# Swapping side chains on a minibinder for a bAvd-like domain

An exposed tryptophan, isoleucines and prolines offer a binder nonpolar surface, but at this site they lie among lysines and acidic residues, spread over helices and loops. The chemical problem was to cover the greasy parts without stranding a charge away from water. The target was a bAvd-like domain-containing protein from the Patescibacteria group, possibly a single domain of it, and the binder was a 77-residue helical miniprotein.

Target sequence: MLTGKENHTHTLPKFDIPILQKLYEFYGLLYQYLKIFPKKDRYSLGQKLESISLDIIESTFEIPRKKGQDKISLLQEASGKLDLLKFLIRLAKDTQALDNKKYVTLEEALQEIGRMLGGWLRATQEKQLPS

Starting binder: SRIRRLEKRAARELKAAMKKQAEEKGEPFSREKFAEKVEELKAAFRHYEETGDLDPIIDFFFMMGGGRFEEILEELL

Computed backbone of the complex, before any changes:
Amino acid sequence: MLTGKENHTHTLPKFDIPILQKLYEFYGLLYQYLKIFPKKDRYSLGQKLESISLDIIESTFEIPRKKGQDKISLLQEASGKLDLLKFLIRLAKDTQALDNKKYVTLEEALQEIGRMLGGWLRATQEKQLPS
Amino acid sequence: SRIRRLEKRAARELKAAMKKQAEEKGEPFSREKFAEKVEELKAAFRHYEETGDLDPIIDFFFMMGGGRFEEILEELL
Repeated sequence: MLTGKENHTHTLPKFDIPILQKLYEFYGLLYQYLKIFPKKDRYSLGQKLESISLDIIESTFEIPRKKGQDKISLLQEASGKLDLLKFLIRLAKDTQALDNKKYVTLEEALQEIGRMLGGWLRATQEKQLPS
Repeated sequence: SRIRRLEKRAARELKAAMKKQAEEKGEPFSREKFAEKVEELKAAFRHYEETGDLDPIIDFFFMMGGGRFEEILEELL
């Protein structure tokens, strides 16, 4: 067991897969921040944020099972969803559903996930190229 | 011999990454978990040598190791 340190804690599952761990941590933060979204945003923008995040997580389980162009397409799709997620998080800040501190916390996590996903896509694409 | 050198570098980077992960979790480094991951890594390199398919190596690096493996992968590509 990773931690016997807390007896009442929200225990974060530990994954041996770094990108999945980062996505899990991002989602946990988002979930907590959504509790204080204005009600008018919670079931519109908030639901959209959650849905996109879960779609990206699903992709990380599907990508290793794909080959060739199907794999590249799924990676590109996940990258596009991540870009949309970044835009919508900024929108949440601009409409004051998130304060600036929470926005920065989420944005930094997404940038790290984006670097991982972008590297994965680039490496997979380079495998397809001659020489 | 180049592929074997890259495999050995990958195993060293894997060990460093797993030690860092254990430290971040507040856990001791697990020799058994490391050995299991090394066998997966070796299987991915064997697969590449036998078939030319890099996908298991690429997936292993990005699922397990992060940025330090990218340098090794670039030499394979």

All structures here were modelled, so every effect on binding is a prediction rather than a measurement. In each round, a script made swaps in the best binder so far, called the reference.

## Round 1: Lys33Ser and Phe62Val

Binder Lys33, in helix 2, became serine, and Phe62, in helix 3, became valine. Neither had known partners, because the starting design could not be placed reliably on the target. The pair was predicted to diminish binding and was dropped. The variant's placement was also uncertain, leaving no contacts to explain the result.

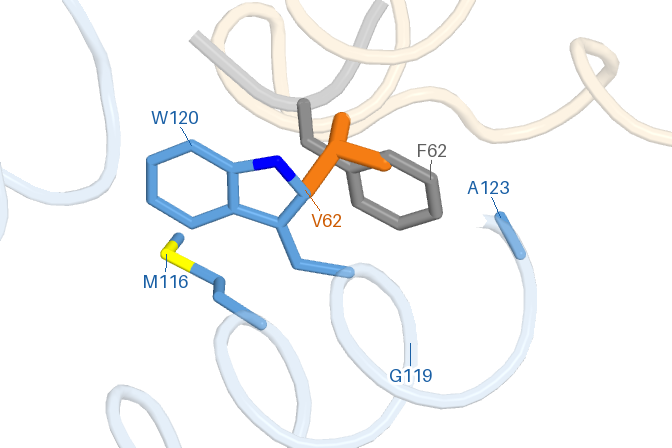
Phe62Val is shown with target Met116, Gly119, Trp120 and Ala123, with the old side chain gray, the new one orange and target residues blue. Here and below, any dashes link polar atoms that lie close in one sampled model; the text follows the consensus of the predictions, so the two can differ.

## Round 2: Asp55Ser and Met64Thr

Two helix 3 residues without assignable contacts, Asp55 and Met64, took small hydroxyl side chains. Together the swaps were predicted to diminish binding. No dependable pose emerged, and the loss of a charge could not be separated from the loss of nonpolar surface.

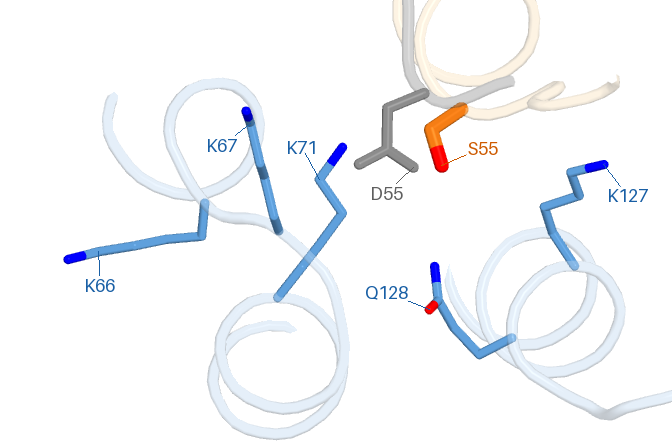
Asp55Ser is shown with target Lys66, Lys67, Lys71 and Lys127.

## Round 3: Ile58Trp and Met64Asp

Again in helix 3, Ile58 grew into tryptophan and Met64 became an acid, with neither one's partners known. The prediction was for diminished binding. With the pose still unresolved, neither swap could be singled out.

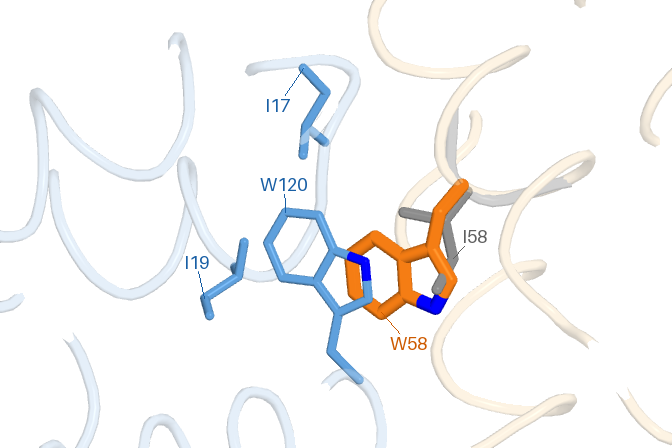
Ile58Trp is shown with target Ile17, Ile19 and Trp120, the old binder overlaid on the new pose.

## Round 4: Asp55Lys

This swap reversed the charge of binder Asp55, whose partners remained undefined. It was predicted to diminish binding. An acid might suit this lysine-rich site better than a base, but there was no trustworthy pose to support that inference.

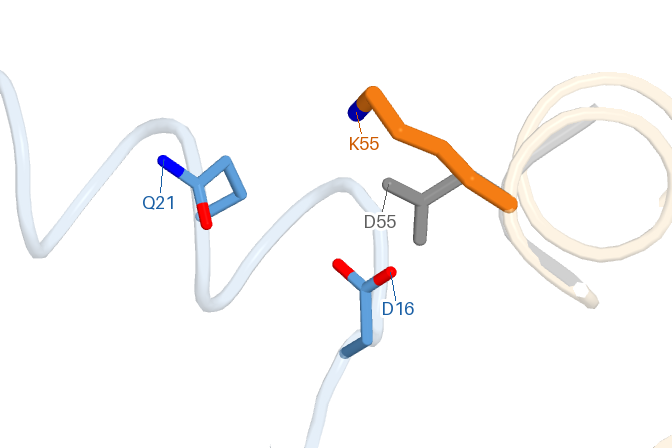
Asp55Lys is shown with target Asp16 and Gln21, the old binder overlaid on the new pose.

## Round 5: Lys25Arg

Binder Lys25, in helix 1 and likewise without assigned contacts, became arginine. Predicted binding was essentially unchanged. The swap preserved the charge and left the placement uncertain, and the starting design remained the reference.

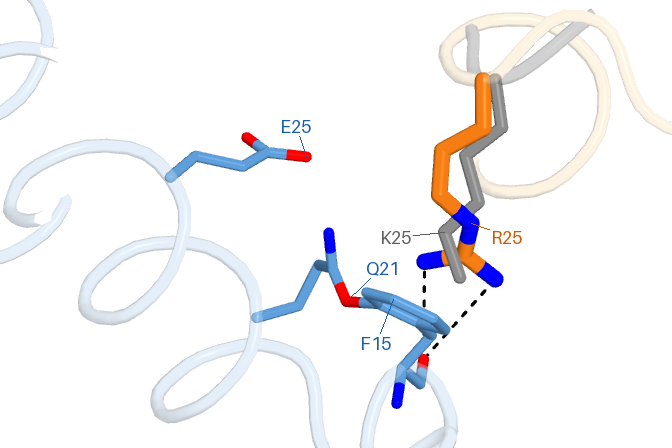
Lys25Arg is shown with target Phe15, Gln21 and Glu25, the old binder overlaid on the new pose.

## Round 6: Gln21Met and Phe62Ala

Binder Gln21 in helix 1 became methionine, while Phe62 in helix 3 shrank to alanine. Neither old residue had established partners. The combination was predicted to boost binding and became the reference.

A credible pose now appeared. Binder Met21 lay against target Asp16, Pro18 and Gln21, and binder Ala62 rested on target Trp120. Methionine may have supplied a flexible nonpolar cover, and alanine may have let the helix approach the indole ring, but neither was tested alone.

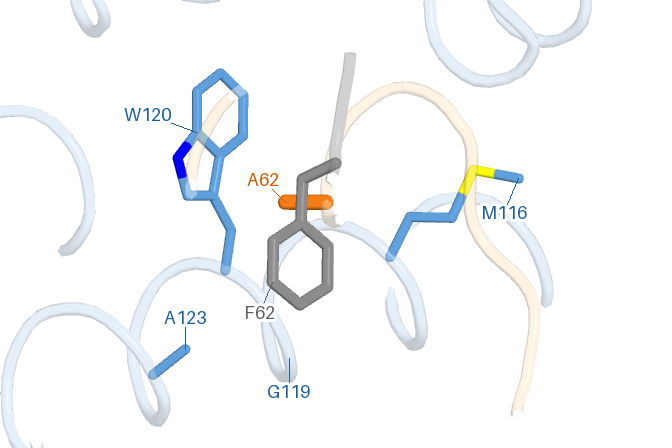
Phe62Ala is shown with target Met116, Gly119, Trp120 and Ala123.

## Round 7: Met64Gln

Binder Met64, which lay against target Pro18, became glutamine. This was predicted to diminish binding and was not kept. Gln64 still reached the proline, but binder Met21 lost touch with target Asp16. A polar amide was probably a poorer partner for the proline ring than a thioether of similar length.

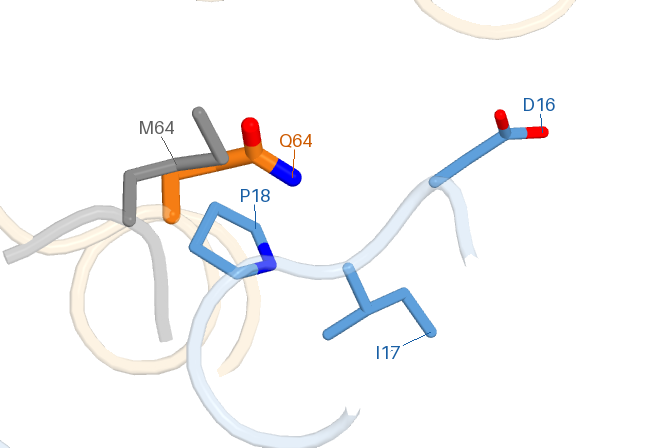
Met64Gln is shown with target Asp16, Ile17 and Pro18.

## Round 8: Met63Phe

Phenylalanine replaced Met63 in helix 3, which nestled among target Ile17, Ile19 and Trp120 and shared a backbone-to-backbone hydrogen bond with Ile19. The swap was predicted to diminish binding sharply, and the binder could no longer be placed reliably. A rigid ring may not have fitted where methionine could bend.

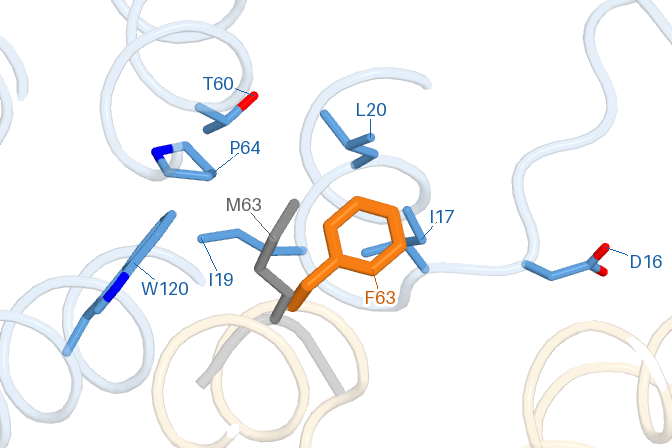
Met63Phe is shown with target Ile17, Ile19 and Trp120, the variant overlaid on the earlier pose.

## Round 9: Lys37Phe

Lys37, in the binder's helix 2, only grazed target Asp16 and Ile17 before becoming phenylalanine. The model predicted a boost in binding, making this variant the reference.

The pose shifted, and the ring settled against target Lys14, Asp16 and Ile17. Binder Glu40, Met63 and Met64 gained contacts with target Lys14, Pro13 and Ile17, respectively. A broad nonpolar face probably supported this target loop better than a mobile, charged chain.

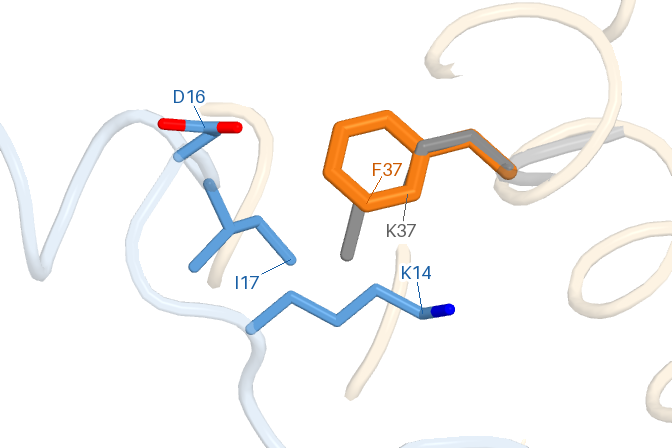
Lys37Phe is shown with target Lys14, Asp16 and Ile17, the old binder overlaid on the new pose.

## Round 10: Met64Asn

Binder Met64, now touching target Ile17 as well as Pro18, became asparagine. Binding was predicted to diminish greatly. Asn64 merely brushed Pro18, and the binder moved, losing the contacts of Phe37 and Glu40 with target Lys14 and of Met63 with target Pro13. As with glutamine, polarity probably suited this patch poorly, and asparagine also lacked reach.

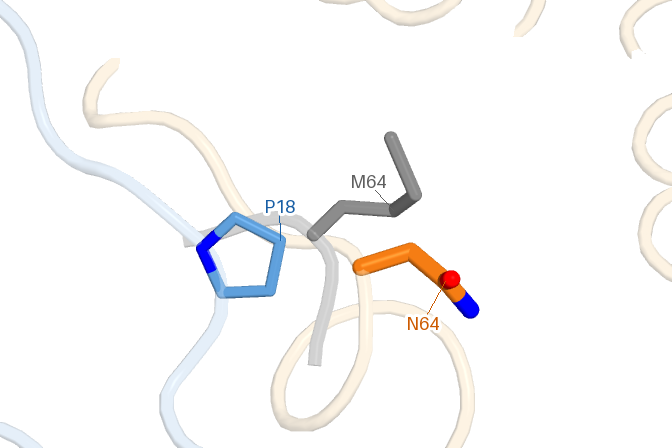
Met64Asn is shown with target Pro18, the old binder overlaid on the new pose.

## Round 11: Ile57Tyr

Tyrosine replaced Ile57, a helix 3 residue with no persistent target contact. This was predicted to diminish binding severely. Tyr57 found no lasting partner either, yet the pose shifted and the same contacts with target Pro13 and Lys14 disappeared. Direct contacts did not explain this; the larger ring may have disturbed the binder's own packing.

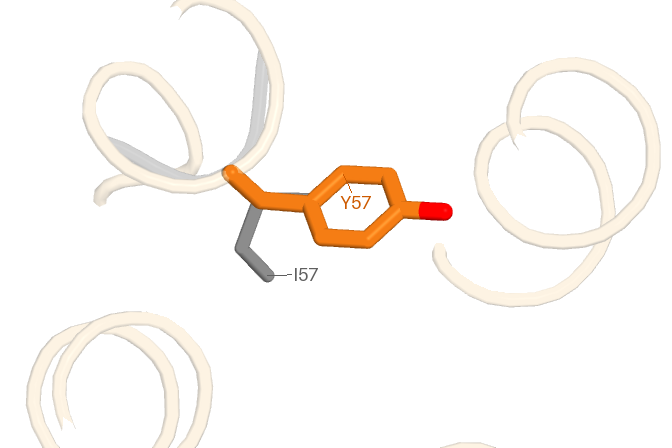
Ile57Tyr is shown with no target residue close enough to be drawn.

## Round 12: Asp55Ser

Binder Asp55 formed salt bridges with target Lys67 and Lys127 and lay against the latter. Changing it to serine, this time alone, was predicted to diminish binding substantially. No dependable pose remained. A neutral hydroxyl presumably could not replace a carboxylate between lysines, a reading that also fitted the earlier charge reversal.

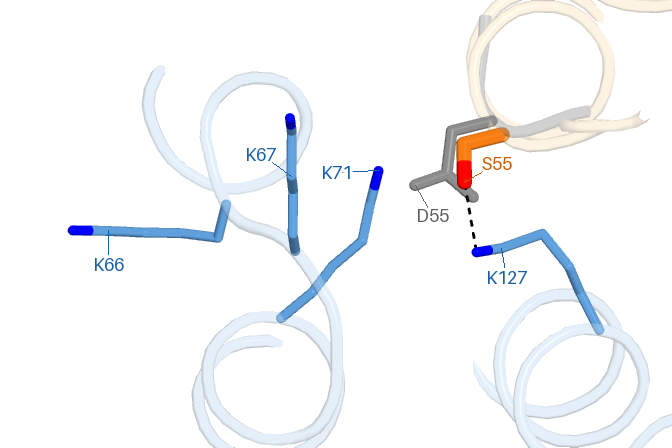
Asp55Ser is shown with target Lys66, Lys67, Lys71 and Lys127.

## Round 13: Glu40Phe and Asp59Glu

Binder Glu40, in helix 2 against target Lys14, became phenylalanine, and Asp59, in helix 3, became glutamate. Asp59 had touched target Pro64 and Trp120, hydrogen-bonded to that tryptophan and formed a salt bridge with target Lys71. The pair was predicted to diminish binding heavily. The placement became uncertain, and this round could not apportion the loss between the swaps.

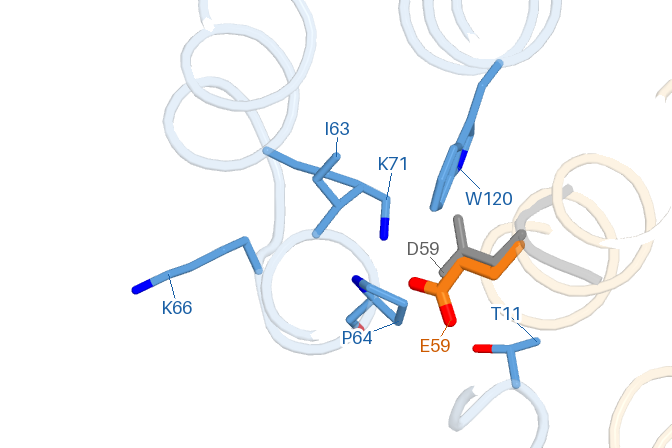
Asp59Glu is shown with target Pro64, Lys71 and Trp120, the variant overlaid on the earlier pose.

## Round 14: Glu36Tyr

Glu36 in helix 2 made only glancing contact with target Lys14 and was changed to tyrosine. Predicted to boost binding, the swap was carried forward.

Tyr36 lay against target Pro13 and Lys14, plausibly because an aromatic face suits a proline ring and a lysine's hydrocarbon stem. Binder Lys25 gained a hydrogen bond to target Gln21, while binder Glu40 and Met63 lost their respective contacts with target Lys14 and Pro13.

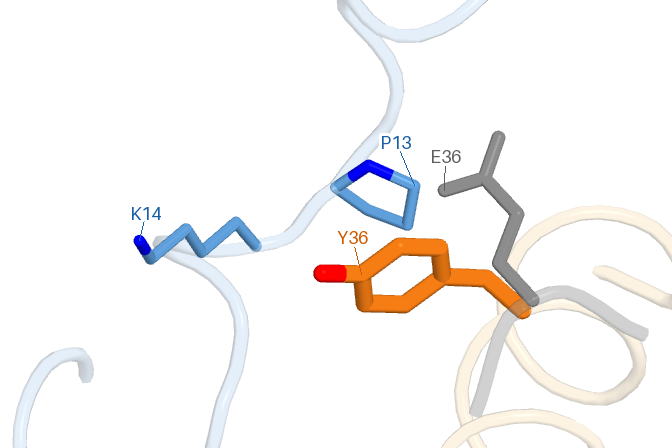
Glu36Tyr is shown with target Pro13 and Lys14.

## Round 15: Phe37Leu

Binder Phe37, then resting on target Asp16 and Ile17, became leucine. The swap was predicted to diminish binding, and phenylalanine stayed.

Leu37 touched target Leu12 instead, and binder Tyr36 lost target Pro13. Binder Met21 gained contact with target Asp16, while binder Lys25 traded its hydrogen bond to target Gln21 for packing there and a salt bridge with Asp16. These gains apparently did not compensate, suggesting that the ring's shape mattered beyond its hydrophobicity.

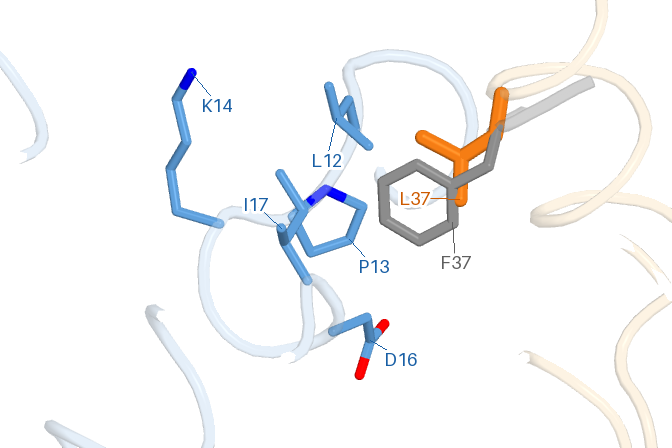
Phe37Leu is shown with target Leu12, Pro13, Lys14, Asp16 and Ile17.

## Round 16: Asp59Glu

Binder Asp59, still engaging target Pro64, Lys71 and Trp120, was lengthened to glutamate with no accompanying swap. This was predicted to diminish binding drastically, leaving no reliable pose. The charge was unchanged, so the extra methylene probably put the carboxylate out of register with the lysine and indole. This swap could have accounted for the loss in round 13, leaving the effect of Glu40Phe unknown.

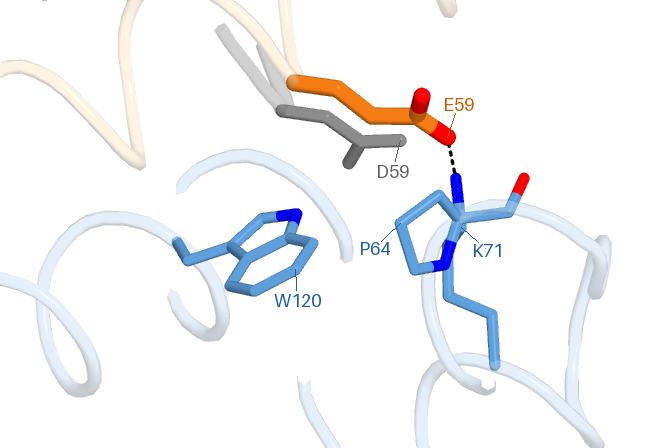
Asp59Glu is shown with target Pro64, Lys71 and Trp120.

## Round 17: Met18Arg

Arginine replaced Met18, a helix 1 residue without a lasting target partner. Binding was predicted to receive a boost, and the swap was kept.

Arg18 formed a salt bridge with target Asp16 and a hydrogen bond to its backbone, probably helped by its long reach and multiple donors. Binder Met21 gained contact with target Asp16 and Ile17, and binder Lys25 exchanged its hydrogen bond to target Gln21 for a salt bridge with Asp16.

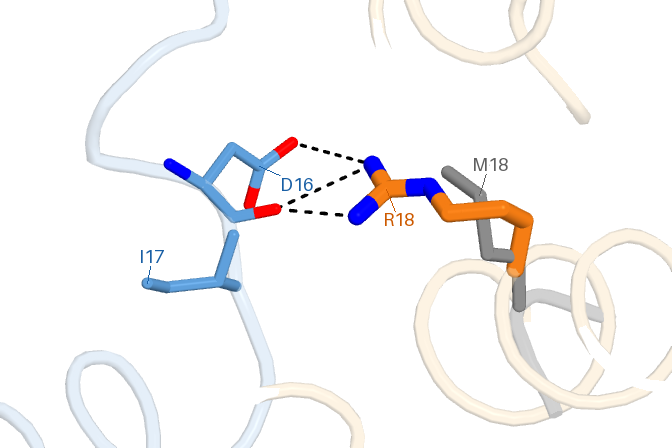
Met18Arg is shown with target Asp16 and Ile17.

## The resulting binder

The best design overall carried Met18Arg, Gln21Met, Glu36Tyr, Lys37Phe and Phe62Ala. Its modelled interface was well defined, and it was predicted to bind far better than the start.

Final binder: SRIRRLEKRAARELKAARKKMAEEKGEPFSREKFAYFVEELKAAFRHYEETGDLDPIIDFFAMMGGGRFEEILEELL

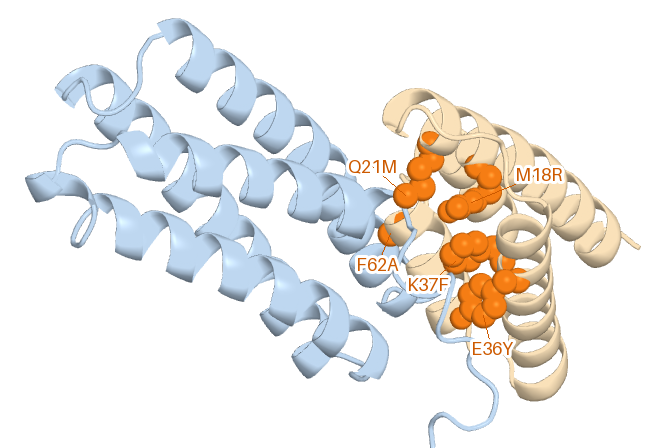
The whole final complex is shown with the target pale blue, the binder pale orange and side chains that differ from the start as orange spheres.

## What this target wants from a binder

The predictions favored flexible nonpolar side chains at the center: binder Met63 among target Ile17, Ile19 and Trp120, and Met64 against target Ile17 and Pro18. Binder Met21 on the same target stretch and a small Ala62 against Trp120 were favored as a pair. Along the target loop from Pro13 to Ile17, aromatic rings were preferred at binder positions 36 and 37.

Around this center, the models favored matched charges. Binder Asp55 paired with target Lys67 and Lys127, and the short Asp59 with target Lys71 and Trp120. Target Asp16 drew binder Arg18, supported by Lys25 and Lys33. Binder Glu24 and Asp53 paired with target Lys22 and Lys67, respectively, and binder Leu54, Ile58 and Leu77 lay against target Lys127, though none of these was tested alone.

The predictions argued against polar residues at binder position 64, phenylalanine at 63, leucine at 37, removing or reversing the charge at 55, and lengthening the acid at 59. They also disfavored tyrosine at 57, even though that position made no lasting contact with the target.